Q: What is the starting design, and how does it sit?

A: It is a nanobody against a RelE/StbE replicon stabilization toxin from Euryarchaeota.

Target: MSYEVYMLPKAKKKLDKFPDSHRIKQKLEELENFPNVRNVVRISENIYRMRIGDYRALFKVYEETSVIVVVNVDVRGRIYKGL

Nanobody: QVQLQESGGGLVQAGGSLRLSCAASGTDLNRNLVGWYRQAPGKERELVASIFLIDLIEYADSVKGRFTISRDNAKNTVYLQMNSLKPEDTAVYYCAVQELPGVGSDGDTRYWGQGTQVTVSS

Computed backbone of the complex, before any changes:
Amino acid sequence: MSYEVYMLPKAKKKLDKFPDSHRIKQKLEELENFPNVRNVVRISENIYRMRIGDYRALFKVYEETSVIVVVNVDVRGRIYKGL
Amino acid sequence: QVQLQESGGGLVQAGGSLRLSCAASGTDLNRNLVGWYRQAPGKERELVASIFLIDLIEYADSVKGRFTISRDNAKNTVYLQMNSLKPEDTAVYYCAVQELPGVGSDGDTRYWGQGTQVTVSS
Repeated sequence: MSYEVYMLPKAKKKLDKFPDSHRIKQKLEELENFPNVRNVVRISENIYRMRIGDYRALFKVYEETSVIVVVNVDVRGRIYKGL
Repeated sequence: QVQLQESGGGLVQAGGSLRLSCAASGTDLNRNLVGWYRQAPGKERELVASIFLIDLIEYADSVKGRFTISRDNAKNTVYLQMNSLKPEDTAVYYCAVQELPGVGSDGDTRYWGQGTQVTVSS
């Protein structure tokens, strides 16, 4: 069973502006295989963080519907703004 | 065909309350990002509140603590409870629905309702 991975519009807009956006997108697509993904730590019950080089992605996991929503992507140190 | 019908607007005195409703047909609101937007004359349309699934809720800073977005999945309807209304809340309020973008997807189709006028008098 695999997850469908979506992004909040604000997070997508920020991601598209980063110079590394293609590389970040490739790493985020790996979340389809959650929980079998590297560089992920649990922050709270359904909130996780993925490290992608100097970037961090925050995402929420909805097991009942097999959905992951990326809620923010930013450089280290700014990723929790907007939670 | 996606159709959104807003209702519940009107004239209210400052400090008053209104509840807006957005009833949908042709799409399932509980599987999409649903937002309330507003547009005052001469200004750009702005997001007021949005909801996705059970707990992805966002509010504009100007309405936090006064407005509450909620939904009734059985009625395929999203609500905006507006309390402590101020004259600056005067605008046409629009309901919108869109699919969340995937990581690699371009452009999302957003469907709009016709709008409902909210006028807050001093």

Numbering is sequential along each chain. CDR2 lies on the target's strands around Lys60, Tyr62 and Val69, while CDR3 follows target Met7 and reaches the helices bearing Lys12 and Leu28. All structures and binding effects here are computed, with none tested experimentally. Each mutant is compared with the template, the best design so far.

Q: Binder Leu53 and Asp55 both touch target Tyr62, and Asp55 salt-bridges to target Lys60. Would Leu53→Phe with Asp55→Ile be a gain or a loss?

A: A large predicted loss, with no reliable pose. Removing the salt bridge and Asp55's hydrogen bond to Tyr62 may contribute.

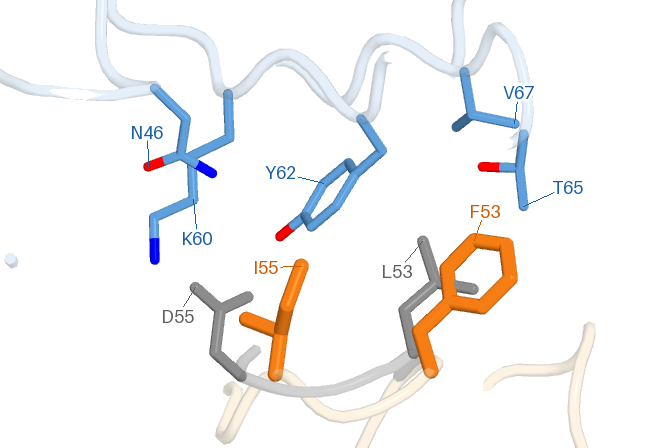
Leu53→Phe and Asp55→Ile overlaid on the template pose near target Lys60 and Tyr62, with old side chains gray, new ones orange and target residues blue. Only one of the repeated predictions is pictured each time, with dashes for its possible hydrogen bonds; some don't hold up in repeat predictions, and the text doesn't count them.

Q: Binder Leu100 rests on target Tyr6, Pro9 and Val69; Pro101 touches target Lys12 and bonds backbone to backbone with Met7. Is Leu100→Asp with Pro101→Ser favourable or unfavourable?

A: Strongly unfavourable in the model, which finds no convincing placement. Polar side chains probably suit this largely hydrophobic patch poorly.

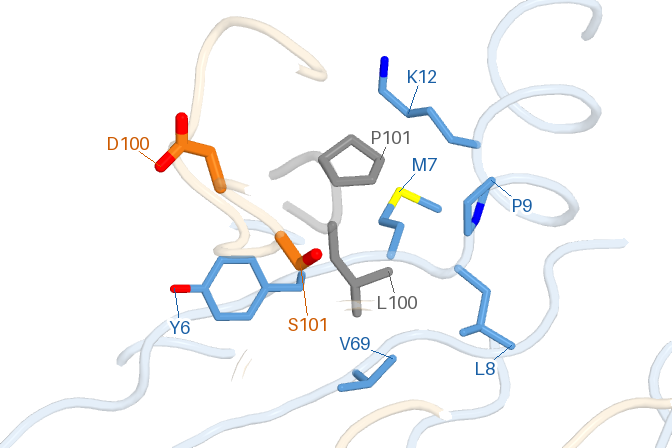
Leu100→Asp and Pro101→Ser overlaid on the template pose near target Tyr6, Met7 and Pro9.

Q: Back beside target Tyr62, is the effect of Leu53→Ile with Asp55→Phe positive, negative or null?

A: Negative, as predicted. Ile53 shifts to target Val67, and Phe55 keeps Tyr62 contact but apparently cannot make up for the lost polar bonds.

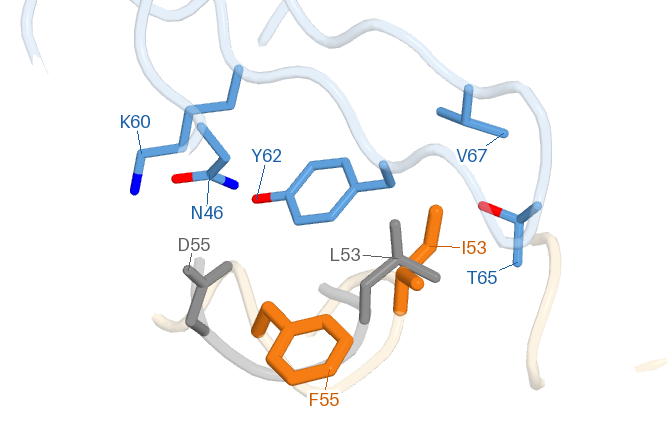
Leu53→Ile and Asp55→Phe near target Lys60, Tyr62 and Val67.

Q: Would Leu53→Met, at target Tyr62, with Leu100→Pro, at target Tyr6, Pro9 and Val69, help or hurt?

A: It is predicted to help, and becomes the template. Met53 spans Tyr62 and Val67. Pro100 keeps only Tyr6, but binder Pro101 gains target Pro9, and binder Gly102 hydrogen-bonds to target Lys12. Methionine's reach or proline's stiffening of the loop could be responsible.

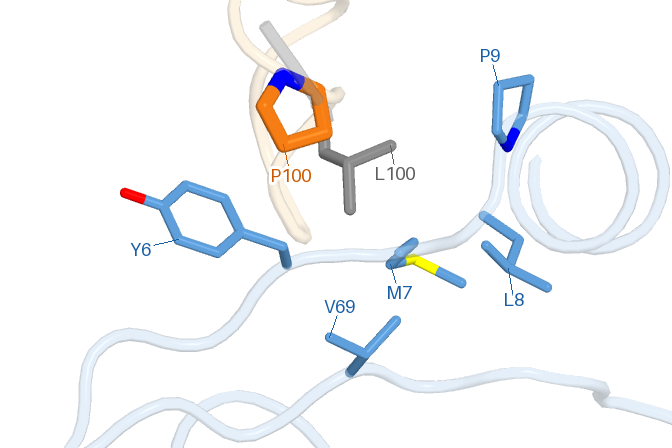
Leu100→Pro near target Tyr6, Pro9 and Val69.

Q: Binder Asp55 pairs with target Lys60, and Asp106 with target Lys12, close to Asp16. Is Asp55→Trp with Asp106→Glu favourable?

A: Highly unfavourable, by prediction, leaving no dependable pose. Glutamate preserves its charge, so suspicion falls more on tryptophan.

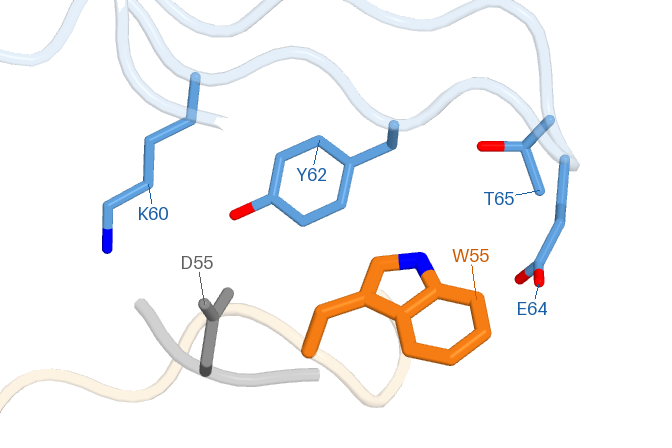
Asp55→Trp near target Lys60 and Tyr62.

Q: Binder Pro101 lies along target Met7, and Val103 nestles among target Val5, Met7, Lys25, Leu28 and Glu29. What effect has Pro101→Glu with Val103→Trp?

A: A strongly negative computed effect, with the pose uncertain. Tryptophan may overfill valine's pocket, though losing proline could suffice.

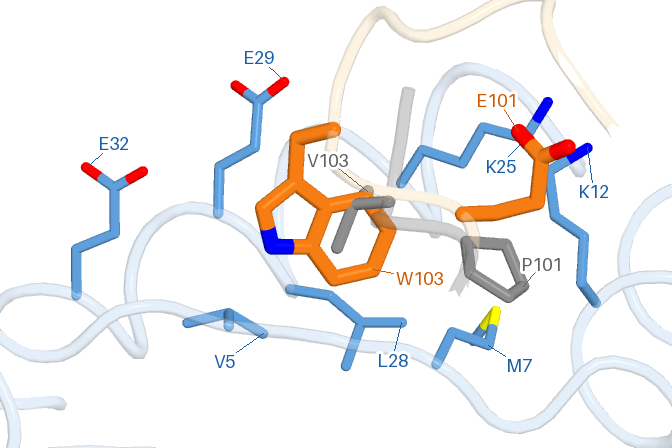
Pro101→Glu and Val103→Trp near target Met7, Lys12 and Leu28.

Q: Binder Met53 covers target Tyr62 and Val67. Is Met53→Arg a gain or a loss?

A: A predicted loss. Arginine keeps Tyr62 but leaves Val67, and binder Glu58 loses its salt bridge to target Lys10. An uncharged side chain seems to fit better here.

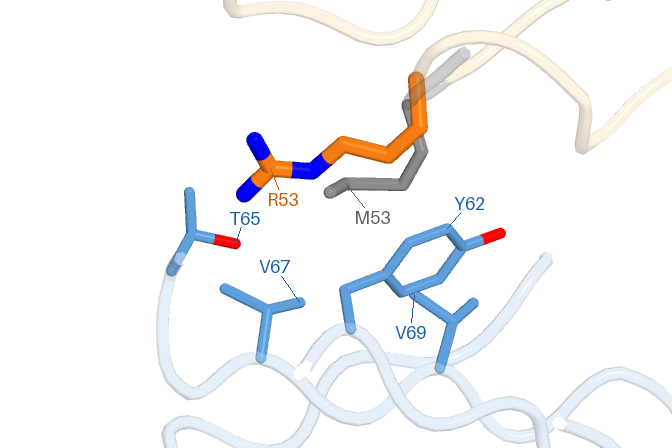
Met53→Arg near target Tyr62 and Val67.

Q: Binder Arg31 grazes target Thr65 and Val67; Leu56 sits among target Leu8, Lys60, Tyr62, Val69 and Val71. Is Arg31→Ile with Leu56→Phe favourable or unfavourable?

A: Unfavourable in the model. Ile31 makes no lasting contact. Phe56 keeps leucine's partners, but binder Leu33 loses target Pro9 and Gly102 its hydrogen bond, perhaps because the ring displaces the binder.

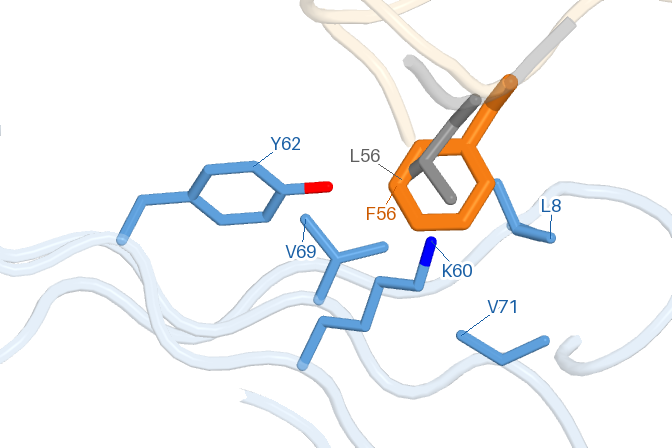
Leu56→Phe near target Leu8, Tyr62 and Val69.

Q: At those same sites, is Arg31→Gln with Leu56→Gly positive or negative?

A: Negative, the prediction says. Gln31 has no stable partner, and Gly56 only brushes target Leu8, probably leaving the hydrophobic hollow empty. Binder Glu58 trades its salt bridge for a bond to the backbone of target Lys10.

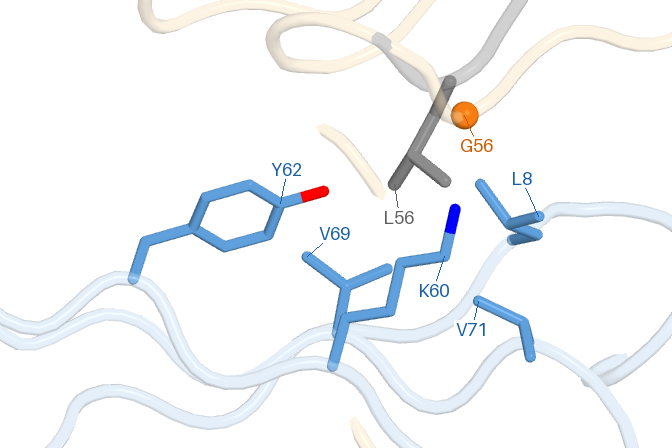
Leu56→Gly near target Leu8, Val69 and Val71.

Q: Binder Pro100 touches target Tyr6, and Pro101 target Met7, Pro9 and Lys12. Would Pro100→Thr with Pro101→Glu be a gain or a loss?

A: A large computed loss, without a credible pose. Removing both rings may loosen the loop.

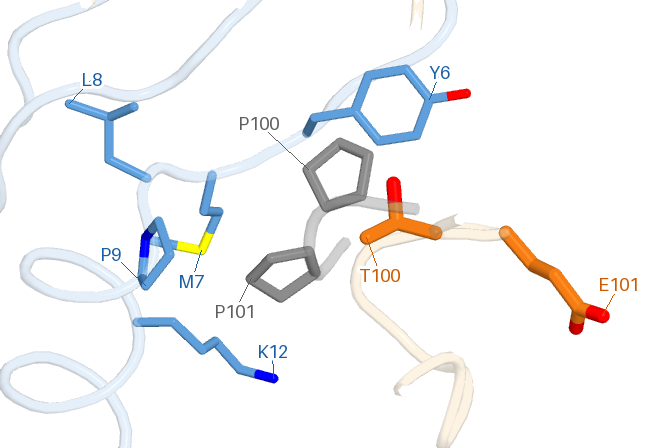
Pro100→Thr and Pro101→Glu overlaid on the template pose near target Tyr6, Met7 and Pro9.

Q: Is Leu56→Asp, in the hollow by target Leu8, with Pro100→Asp, on target Tyr6, favourable?

A: Very unfavourable, by prediction, and no pose is trustworthy. Burying carboxylates against nonpolar surfaces is probably costly.

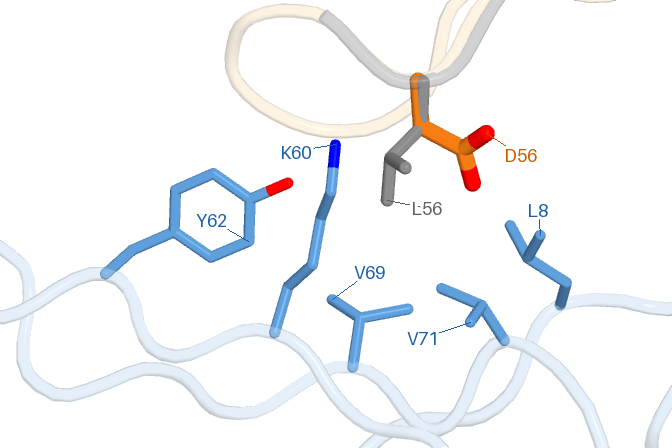
Leu56→Asp overlaid on the template pose near target Leu8, Val69 and Val71.

Q: Binder Met53 contacts target Tyr62 and Val67, and Asp106 target Lys12. Is Met53→Trp with Asp106→Trp positive or negative?

A: Strongly negative in the model. The binder shifts, with Trp53 on target Thr65 and Trp106 on target Met7. Salt bridges to target Lys10, Lys12 and Lys60 vanish, suggesting the original pose cannot accommodate the pair.

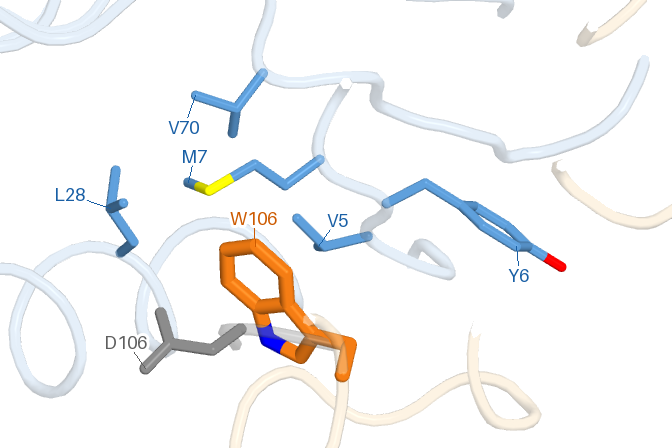
Asp106→Trp near target Tyr6 and Met7, with the old binder overlaid on the new pose.

Q: Binder Gly102 hydrogen-bonds through its backbone to target Lys12. Would Gly102→Leu be a gain or a loss?

A: A large predicted loss. Leucine meets target Tyr6 and binder Val103 bonds to target Val5's backbone, but the Lys12 bond goes. The loop may need a shape that glycine adopts most easily.

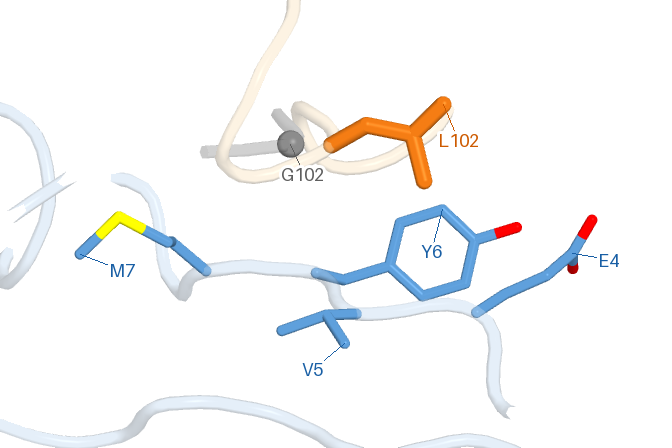
Gly102→Leu near target Val5 and Tyr6.

Q: Binder Arg31 skims target Thr65 and Val67, while Pro101 holds target Met7, Pro9 and Lys12. Is Arg31→Glu with Pro101→Asn favourable or unfavourable?

A: Strongly unfavourable as modelled, with no settled pose. Proline's removal is a plausible cause, though the charge reversal may contribute.

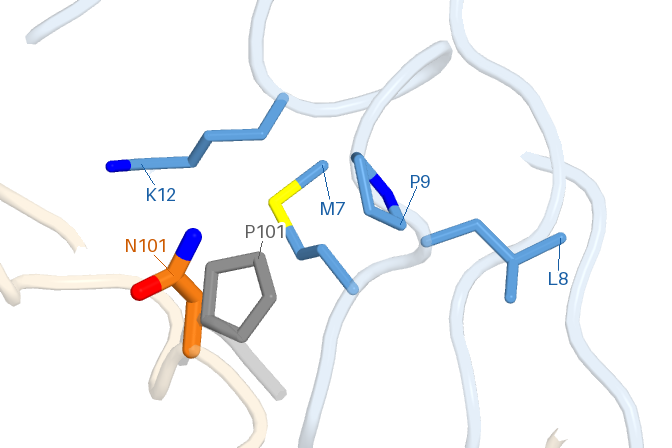
Pro101→Asn near target Met7, Pro9 and Lys12.

Q: With those same partners, what is the effect of Pro101→Lys alone?

A: Negative, by prediction. The backbone bond to target Met7 survives, but packing on Pro9 and Lys12 disappears, as do Lys12's bonds to binder Gly102 and Asp106. Proline likely supplies both packing and loop shape.

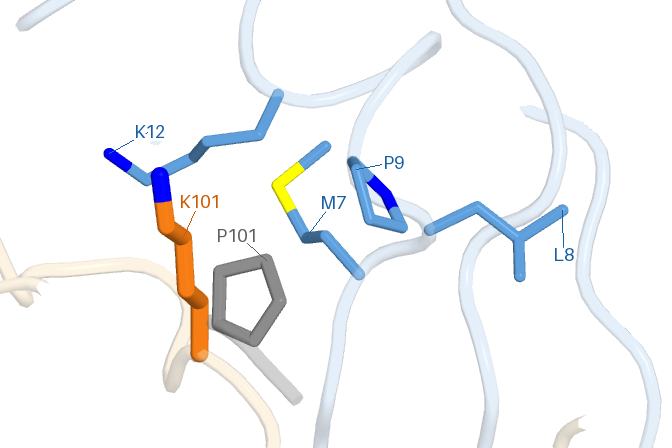
Pro101→Lys near target Met7, Pro9 and Lys12.

Q: Binder Leu56 fills the hollow by target Leu8, and Ser105's backbone bonds to target Lys12. Is Leu56→Ser with Ser105→Gly a gain or a loss?

A: A computed loss. Gly105 keeps its bond. Ser56 hydrogen-bonds to target Tyr62 but gives up packing on Lys60, Tyr62 and Val71, probably a poor trade.

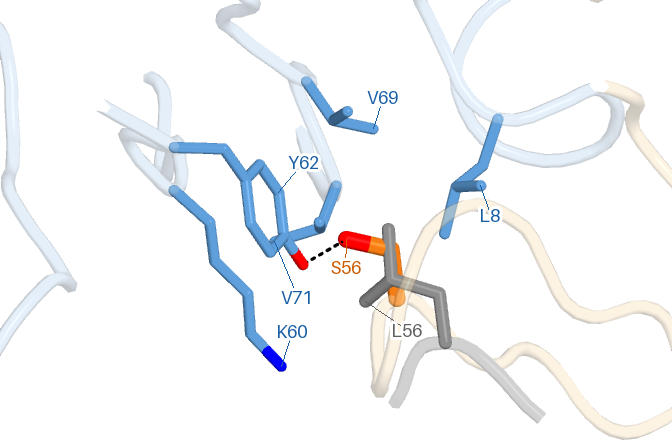
Leu56→Ser near target Leu8, Tyr62 and Val71.

Q: Binder Ser105 has that bond to target Lys12, and Gly107 has no steady partner. Is Ser105→Tyr with Gly107→Ser favourable or unfavourable?

A: Favourable in the model, so both enter the template. Tyr105 keeps the backbone bond and Ser107 stays unengaged, so contacts do not explain the improvement.

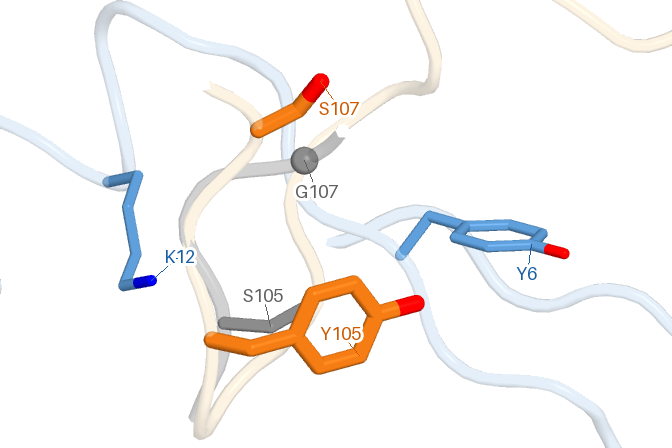
Ser105→Tyr and Gly107→Ser near target Tyr6 and Lys12.

Q: Binder Gly102 and Asp106 both engage target Lys12. Is Gly102→Tyr with Asp106→Gly positive or negative?

A: Strongly negative, as computed. Tyr102 packs against and hydrogen-bonds to target Tyr6, but binder positions 102, 105 and 106 all release Lys12. As with leucine, a side chain at 102 seems to reroute the loop.

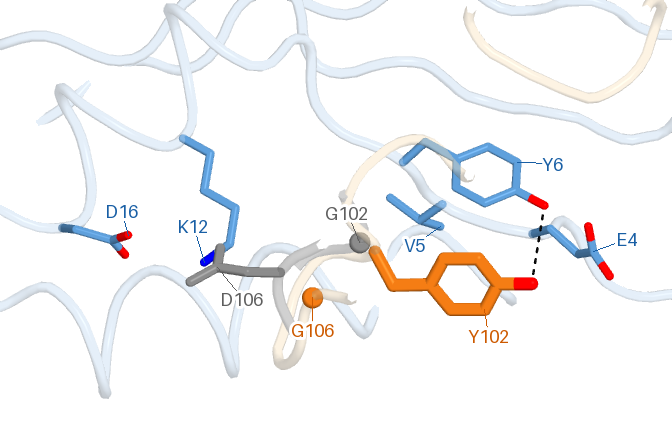
Gly102→Tyr and Asp106→Gly near target Tyr6, Lys12 and Asp16.

Q: Binder Glu99 makes no lasting target contact. Would Glu99→Asn be a gain or a loss?

A: A predicted gain, and it is kept. Asn99 has no steady partner either, so any benefit is presumably indirect.

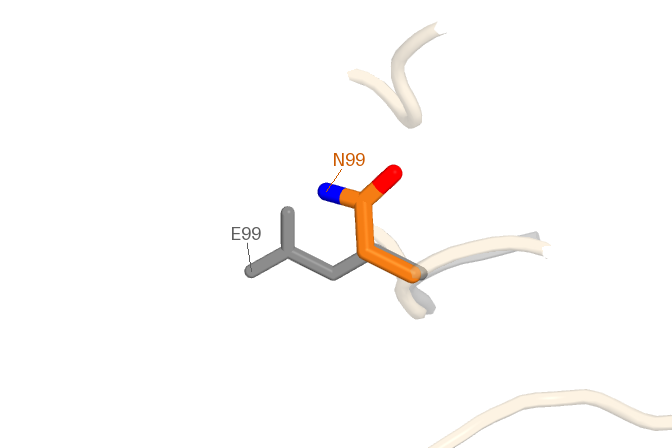
Glu99→Asn, with no target residue close enough to draw.

Q: Which design comes out best?

A: The one combining Leu53→Met, Glu99→Asn, Leu100→Pro, Ser105→Tyr and Gly107→Ser. It is predicted to bind far better than the start, with a confidently modelled interface.

Final sequence: QVQLQESGGGLVQAGGSLRLSCAASGTDLNRNLVGWYRQAPGKERELVASIFMIDLIEYADSVKGRFTISRDNAKNTVYLQMNSLKPEDTAVYYCAVQNPPGVGYDSDTRYWGQGTQVTVSS

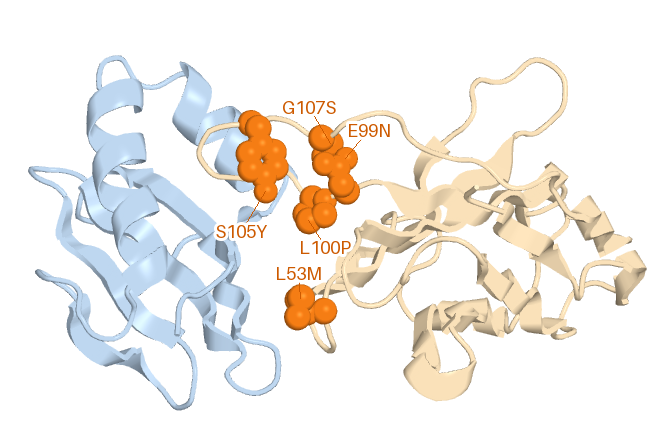
The final complex, with the target pale blue, the binder pale orange and the changed side chains as orange spheres.

Q: What does this target want from a binder?

A: In CDR2, the predictions favor flexible, nonpolar Met53 over target Tyr62 and Val67, medium-sized hydrophobic Leu56 by target Leu8 and Val69, and acidic Asp55 and Glu58 facing target Lys60 and Lys10. In CDR3, they favor Pro100 on target Tyr6, Pro101 along Met7, glycine at 102, compact Val103 by target Leu28, and Asp106 paired with target Lys12. Asn99, Tyr105 and Ser107 belong to the preferred design for less evident reasons.

They disfavor replacing Pro101 or Gly102, putting charge on the hydrophobic patches, resizing Leu56, and trading salt bridges for bulk. The evidence is firmest for binder positions 53, 101 and 102, where single mutations isolate a loss; most of the other preferences are inferred from paired changes or contacts alone.